Redesigning a minibinder against the DNA mimic protein DMP19

The target is the DNA mimic protein DMP19 C-terminal domain-containing protein from Flavobacterium.

Target sequence: MNIDLLKLKEKLKILSDDDFDFEVADYLLTVKFDGKPLSQIQRQVVSTNILDNEVFNGGFDQFYLNNEDEYIDDAIDGLREFGATKFLELAIKSKEIYLRDKELYTSDRNPYFDPLDDKFYELDHYGELRINYVKAHLDEIIE

Starting minibinder: SRREERRREEIERFRRLILRLLEKLAERTGGSDDIEELLDIFNRSDDGGDFDRLGDVYRAVERLLEELRR

Modelled complex:
């Protein structure tokens, strides 16, 4: 086992939930940007984090503008695995809108995303479910 | 409101994550003109540019990391 990974796992054990979620996202993004392939479980975790970052910042329209379909399938799989049922429904509907409308060229925000954005912001966020999932699978995710 | 506060907290978390990635990029390259430009854009979060959204800054960082690995 890599000593840097051991140190990361020991650090994660003493963090608050918010700091835990942040450090896991930071680790997985670093692995990704180093060019190392991510496993399915790692992709599920990081893709839901990317979804969150984009949707909170600029809505589902921004998520698809910046990423197209790169992360949505792994994010859907992650939401399903976490048991985040209400957010899973939003993500599935967002993909349907993206696929229906992606052939339209426009510089304007797609307004069909707005009701999904509103629900995403209104719901109690699923972050606790992701954190619990990562804790239950820590050795598979931090490898 | 509570909704606005949660969203602000999540945006601040995203901002913190972007800064971490920029710092790692700077360490790996020894600091280049491209990285200094991204840091300037990130630090000057004003209303006037294409980078007034954090997602756009993140995408620019990702692109630069891919260029540097080639």
């Amino acid at each position: 086992m890599n000593i840097d990974l051991l140190k990361l796992k020991e650090k994660l054990k003493i963090l608050s939930d918010d700091d835990f979620d942040f450090e896991v996202a930071d680790y997985l993004l670093t692995v990704k940007f180093d060019g190392k392939p991510l496993s399915q479980i790692q992709r599920q975790v990081v893709s839901t984090n990317i979804l969150d970052n984009e949707v909170f910042n600029g809505g589902f329209d921004q998520f698809y503008l910046n990423n197209e379909d790169e992360y949505i399938d792994d994010a859907i799989d992650g939401l399903r695995e976490f048991g985040a049922t209400k957010f899973l429904e939003l993500a599935i509907k967002s993909k349907e809108i993206y696929l229906r409308d992606k052939e339209l060229y426009t510089s304007d925000r797609n307004p069909y995303f707005d009701p999904l954005d509103d629900k995403f912001y209104e719901l109690d966020h699923y972050g606790e479910l992701r954190i619990n999932y990562v804790k239950a699978h820590l050795d598979e995710i931090i490898e | 409101s509570r909704r606005e506060e949660r969203r602000r907290e999540e945006i601040e978390r995203f901002r913190r994550l972007i800064l971490r990635l920029l710092e790692k990029l700077a360490e790996r390259t020894g600091g280049s003109d491209d990285i200094e430009e991204l840091l300037d854009i990130f630090n000057r979060s004003d209303d006037g540019g294409d980078f007034d959204r954090l997602g756009d800054v993140y995408r620019a960082v990702e692109r630069l990391l891919e260029e540097l690995r080639r």

Every structure and binding effect described here comes from computation, not measurement.

The first step combines L17->F and R20->H in the binder's first helix with Y58->L and E62->L in its third, and ranks far worse than the start. Originally, L17 rests against the target's F22, D26 and L29, R20 forms salt bridges with target E23 and D26, and Y58 and E62 lean on target F33. The variant has no reliable predicted placement, so the damage cannot be traced to one substitution. The start remains the running best.

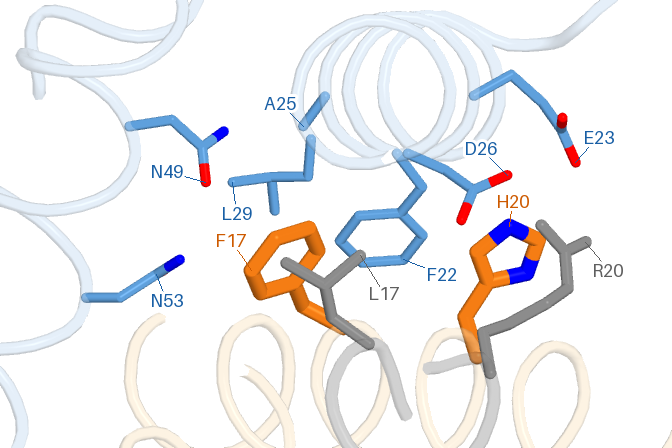
L17->F and R20->H near target F22, E23, D26 and L29, with old side chains in gray, new ones in orange and target residues in blue. The close-ups each come from a single predicted structure, whose polar contacts are dashed; the text follows the consensus of the predictions, so the two can differ.

Step two, R6->Q with R28->K, leaves the ranking essentially unchanged and is not kept. In the first helix, glutamine gives up R6's hydrogen bond and packing with the target's H125, while lysine preserves R28's salt bridge to target D34. Neither arginine appears indispensable.

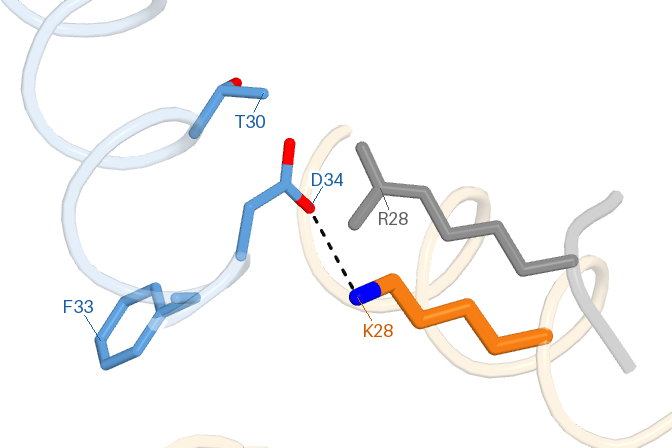
R28->K beside target T30, F33 and D34.

In step three, R7->A and L21->I come out behind in the prediction. Binder R7 lies against the target's F56 and Y121, hydrogen bonding to Y121 and to the backbone of F56 and N57. Alanine only grazes F56. Since isoleucine retains L21's contacts with target L29 and F33, the shortened side chain at position 7 is the likelier cause.

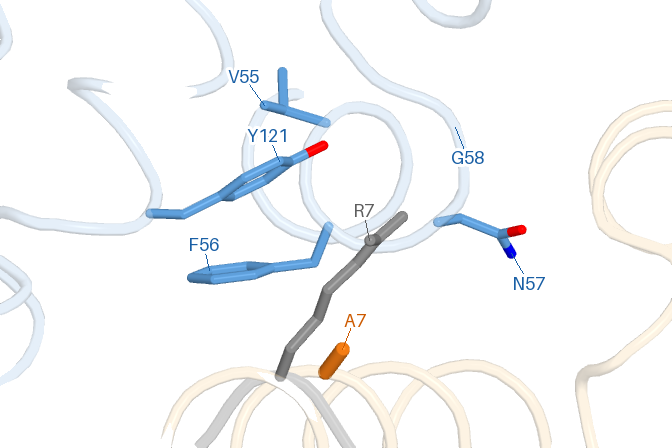
R7->A facing target F56, N57 and Y121.

Step four pairs R7->D with R13->H and is strongly disfavored by the calculation, which finds no dependable binding position. Binder R13 normally packs on the target's D21 and F22, and holds D21 through a salt bridge and a backbone hydrogen bond. Removing two positive charges and adding a negative one plausibly suits this acidic target poorly.

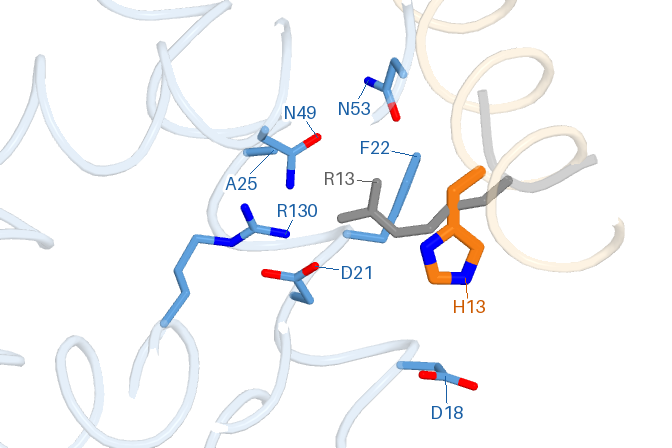
R13->H among target D18, D21, F22 and R130.

R28->Y and R59->L, in step five, rank about level with the start, which stays the running best. Tyrosine loses the salt bridge to target D34 and finds no lasting replacement. In the third helix, leucine drops R59's hydrogen bond to the backbone of target N66. Both original contacts seem to contribute little.

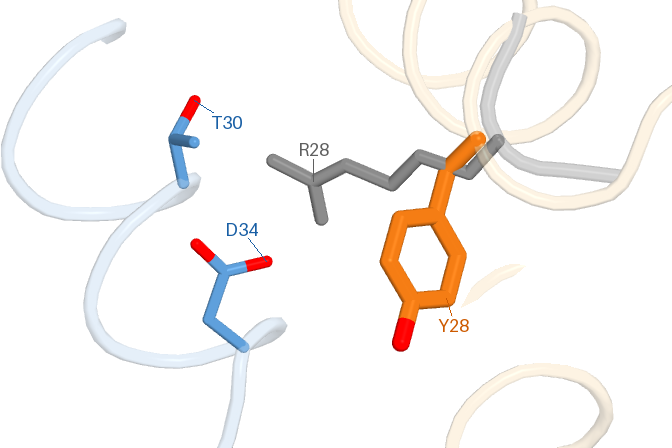
R28->Y near target T30 and D34.

Step six makes R6->S and E10->V, and the design ranks lower. Serine falls out of contact with the target's H125. Valine still packs on target F56, as E10 does, but now also meets the acidic target D52. Nearby, binder R7 loses its hydrogen bonds to target N57 and Y121, so the cost may come from unsettling the neighborhood.

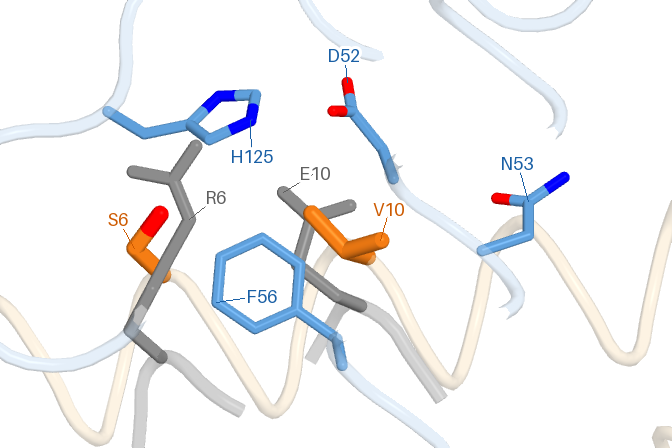
E10->V and R6->S with target D52, F56 and H125.

With R7->W, R13->Q, F14->A and L21->Q, step seven is expected to be a weaker binder. Tryptophan covers the target's F56 and Y121 without arginine's hydrogen bonds, and Q13 loses the hold on target D21. Alanine keeps F14's contact with target N53 but not N57. Q21 gains hydrogen bonds to target D26 and T30, evidently too little to offset the combined losses.

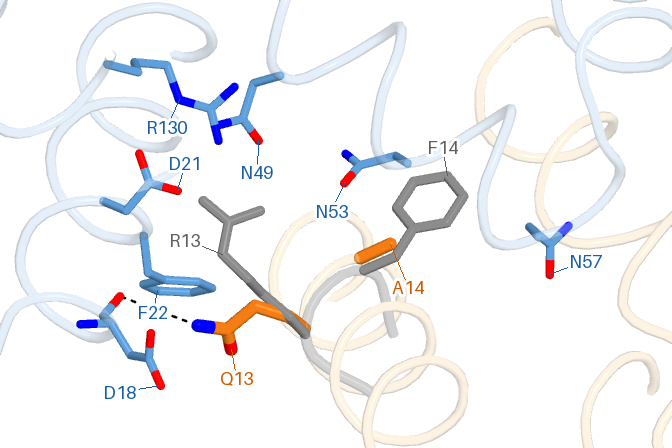
R13->Q and F14->A near target D21, F22, N53 and N57.

Step eight tries R7->K and R59->Y, which make little difference to the ranking and are set aside. Lysine packs on the target's F56 and Y121 without R7's hydrogen bonds, and tyrosine settles against target N66. Unless the tyrosine is masking a loss, length and positive charge may matter more at position 7 than those particular bonds.

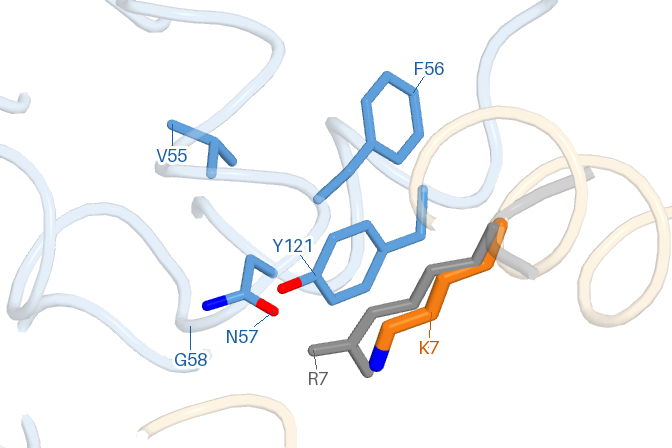
R7->K against target F56, N57 and Y121.

Step nine brings R7->S, R13->Q, L21->D and R28->F, and falls far behind in the prediction. No trustworthy complex emerges to inspect. Three arginines that contact the target are gone, and a carboxylate replaces the leucine that sits on target L29 and F33. Both the charge shift and the loss of nonpolar packing are reasonable suspects.

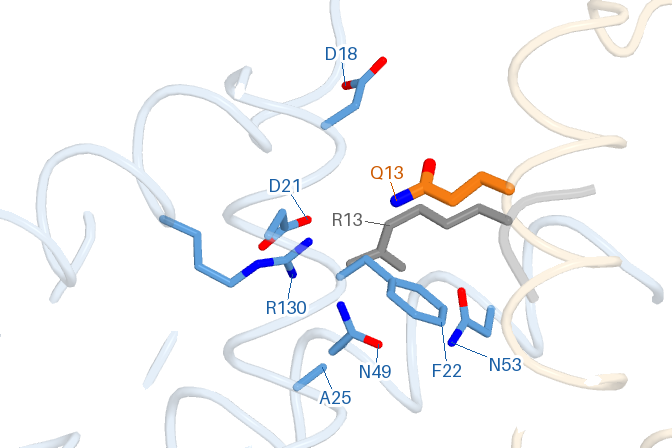
R13->Q near target D18, D21 and F22.

Step ten, R6->K with R69->N, ranks better. Lysine keeps the packing on target H125, though not the hydrogen bond. At the end of the third helix, R69 only rests on target G35, whereas asparagine also packs on D34 and hydrogen bonds to the backbone of F33. A short amide suits an exposed backbone group, making this the more visible explanation, although the substitutions are not tested apart. Both enter the new running best.

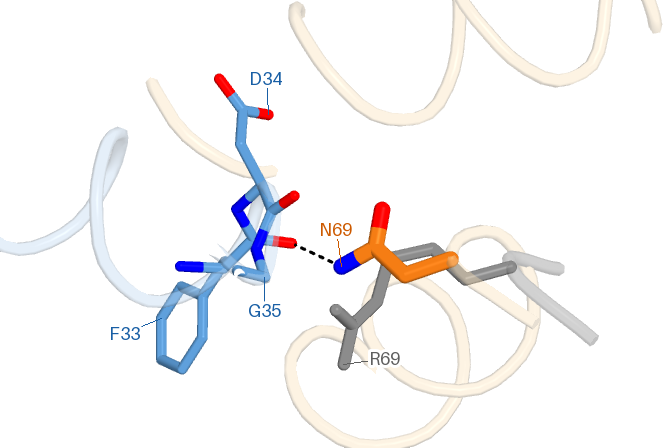
R69->N beside target F33, D34 and G35.

F14->K, F51->I, R59->Y and L65->Q make up step eleven, which the calculation disfavors. Lysine gains a salt bridge to the target's E54 but gives up F14's packing on N57. I51 keeps its backbone hydrogen bond to target N57 and adds packing, while Y59 meets target N66. Q65 puts a polar amide against target F33, and binder Y58 leaves that ring. Poorer nonpolar packing may outweigh the new charge pair.

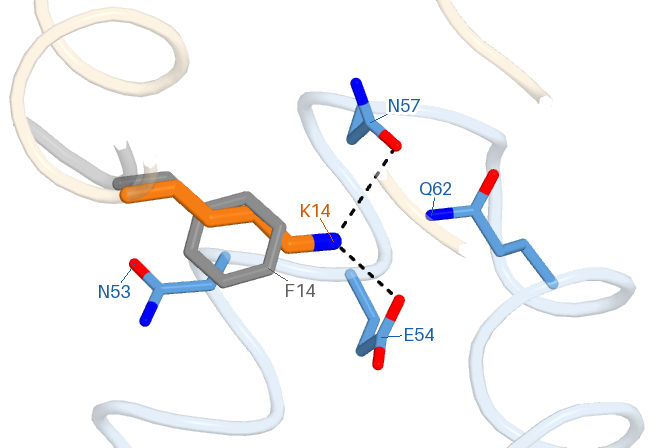
K14 replacing F14 among target N53, E54, N57 and Q62.

Step twelve applies K24->Q and D52->E to the binder and ranks much the same as the running best. Glutamine, in the first helix, adds a hydrogen bond to target T30, which the lysine only packs against in this design. Glutamate, like the aspartate before it, just brushes target N57 and Q62. The extra bond brings no net gain, and the pair is not kept.

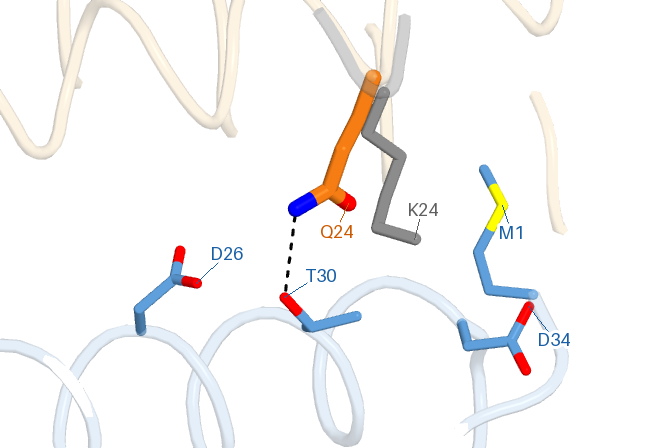
K24->Q near target D26, T30 and D34.

In step thirteen, E10->S and E62->I rank far lower. Serine still touches the target's F56. Isoleucine stays on target F33 but cannot make E62's salt bridge to K32 or its hydrogen bond to Y71. Binder R13 also loses hydrogen bonds to target D21 and N49 and its packing on F22. The loss could therefore originate in either helix.

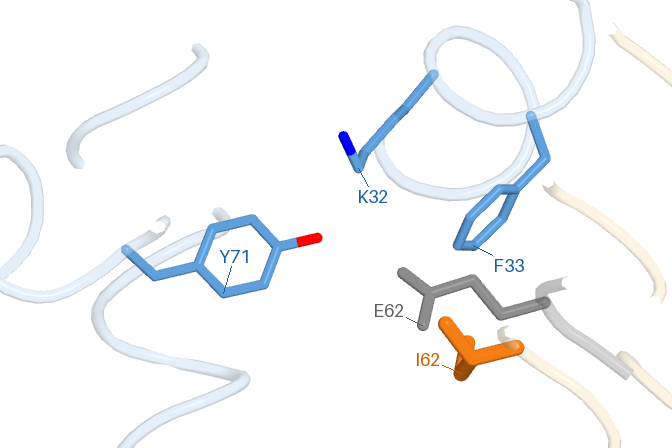
E62->I facing target K32, F33 and Y71.

Step fourteen introduces R16->E, L17->F, R20->Y and L54->H, and is expected to be a much weaker binder. The prediction cannot place it with confidence. Binder R16, L17 and R20 all gather around the target's F22, with acidic residues close by, while L54 only skims target N57. As in step one, a bulky ring at 17 accompanies the loss of R20, so crowding and lost charge pairing remain inseparable.

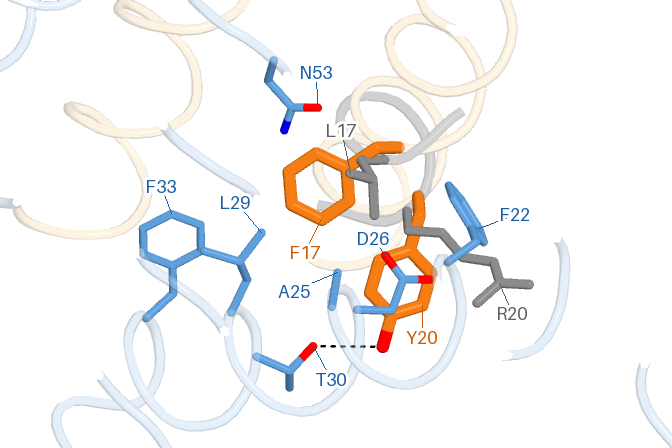
L17->F and R20->Y around target F22, D26 and L29.

Step fifteen, with E10->M, R20->W, G55->D and E62->A, also ranks far worse and yields no convincing complex. Tryptophan cannot reproduce R20's salt bridges to target E23 and D26, and alanine cannot make E62's polar contacts. Methionine changes the partner of target F56, and aspartate adds bulk and charge where binder G55 approaches target N57, Q62 and N66. Any of these could contribute.

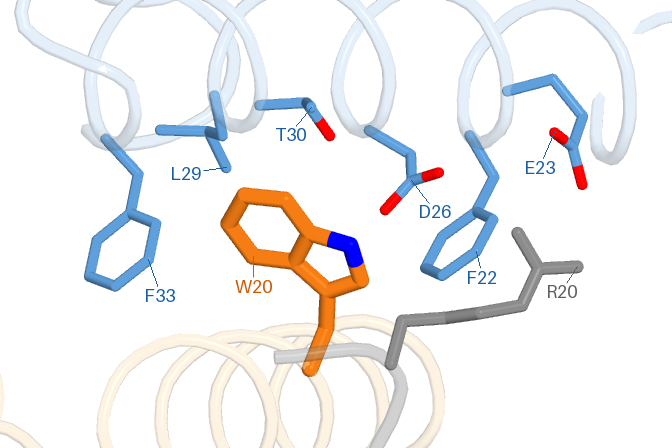
R20->W near target F22, E23 and D26.

Step sixteen combines R3->K, L17->I, R59->Y and E62->V, and comes out ahead in the prediction. Near the binder's N-terminus, lysine trades R3's packing on target Y121 for packing and a backbone hydrogen bond with E122. Isoleucine keeps target F22 and L29 but leaves A25 and D26. Y59 lies against target N66, and binder G55 gains a backbone hydrogen bond to that residue. Valine holds on to target F33 without E62's polar contacts.

Those polar contacts are thus not essential, and their loss alone is unlikely to explain step thirteen. The contacts do not single out a source for the gain. All four substitutions join the running best.

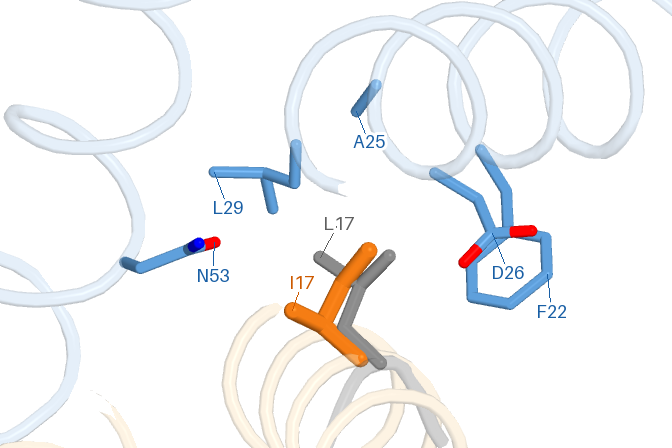
L17->I beside target F22, A25, D26 and L29.

L54->F and G55->A, in step seventeen, are heavily disfavored by the calculation. Phenylalanine has no more contact with target N57 than the leucine does. Alanine loses G55's backbone hydrogen bond to target N66, and elsewhere binder R7 lets go of target Y121 and binder Y58 of target E54. Extra bulk may keep the third helix from sitting close, though these modest changes do not fully explain so large a drop.

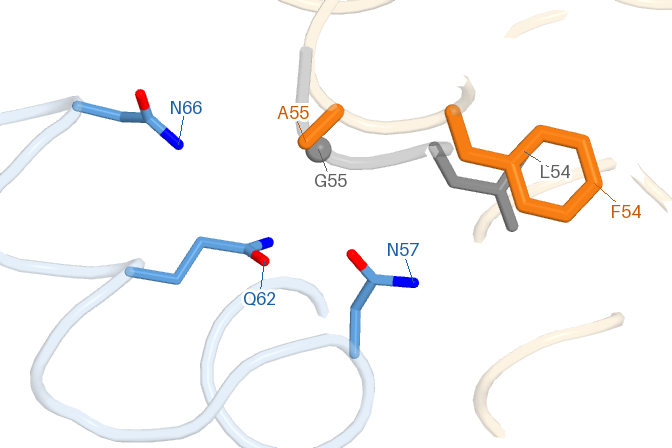
G55->A and L54->F near target N57, Q62 and N66.

Step eighteen pairs E9->F with K24->Q and ranks higher, becoming the running best. E9, in the first helix, has no steady target contact, while phenylalanine packs on target D18 and removes a negative charge near that acidic residue. Glutamine exchanges K24's current salt bridge to target D34 for a hydrogen bond to T30. Because K24->Q brings no net gain in step twelve, F9 is the likelier contributor, but the background and partner substitution differ.

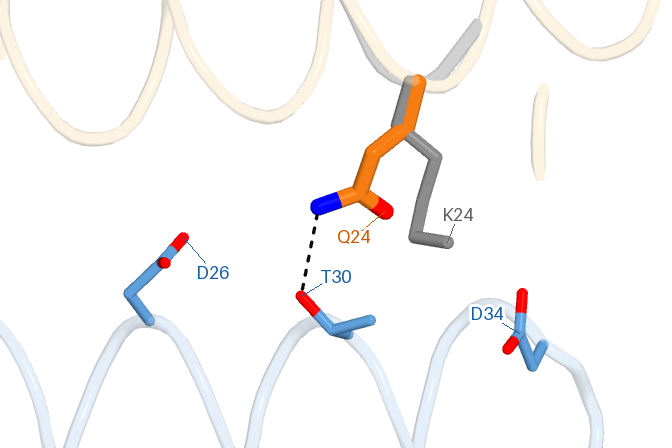
K24->Q with target D26, T30 and D34.

This design is the overall best. It carries R3->K, R6->K, E9->F, L17->I, K24->Q, R59->Y, E62->V and R69->N, ranks far better than the start, and has a confidently predicted interface.

Final minibinder: SRKEEKRRFEIERFRRIILRLLEQLAERTGGSDDIEELLDIFNRSDDGGDFDRLGDVYYAVVRLLEELNR

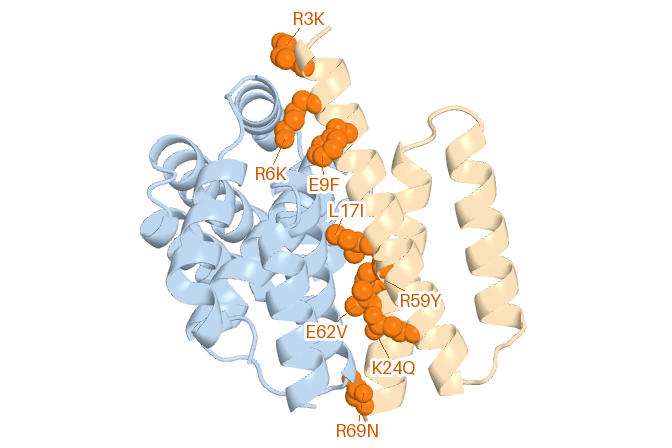
The whole final complex, with the target in pale blue, the binder in pale orange and side chains that differ from the start as orange spheres.

For this target, the predictions favor a first helix that offers long, positive side chains to an acidic surface while covering its aromatic rings. Binder R13 pairs with target D21 and R20 with E23 and D26, both also packing on F22. Every variant replacing either ranks lower, though always with other substitutions present. Position 7 appears to want arginine or lysine along target F56 and Y121, with E10 beside it on F56. Lysines serve at 3 and 6, and position 28 is forgiving.

The favored packing puts F9 on target D18, F14 on N53 and N57, I17 on F22, and Y59 on N66. Target F33 is covered by the aliphatic L21, V62 and L65. Short amides supply hydrogen bonds, Q24 to target T30 and N69 to the backbone of F33.

The calculations argue against combinations that strip the central arginines, shorten position 7, replace E10, put polar groups at 14, 21 or 65, or add bulk at 17, 54 and 55. Since substitutions always come in groups here, these are predicted preferences rather than isolated effects.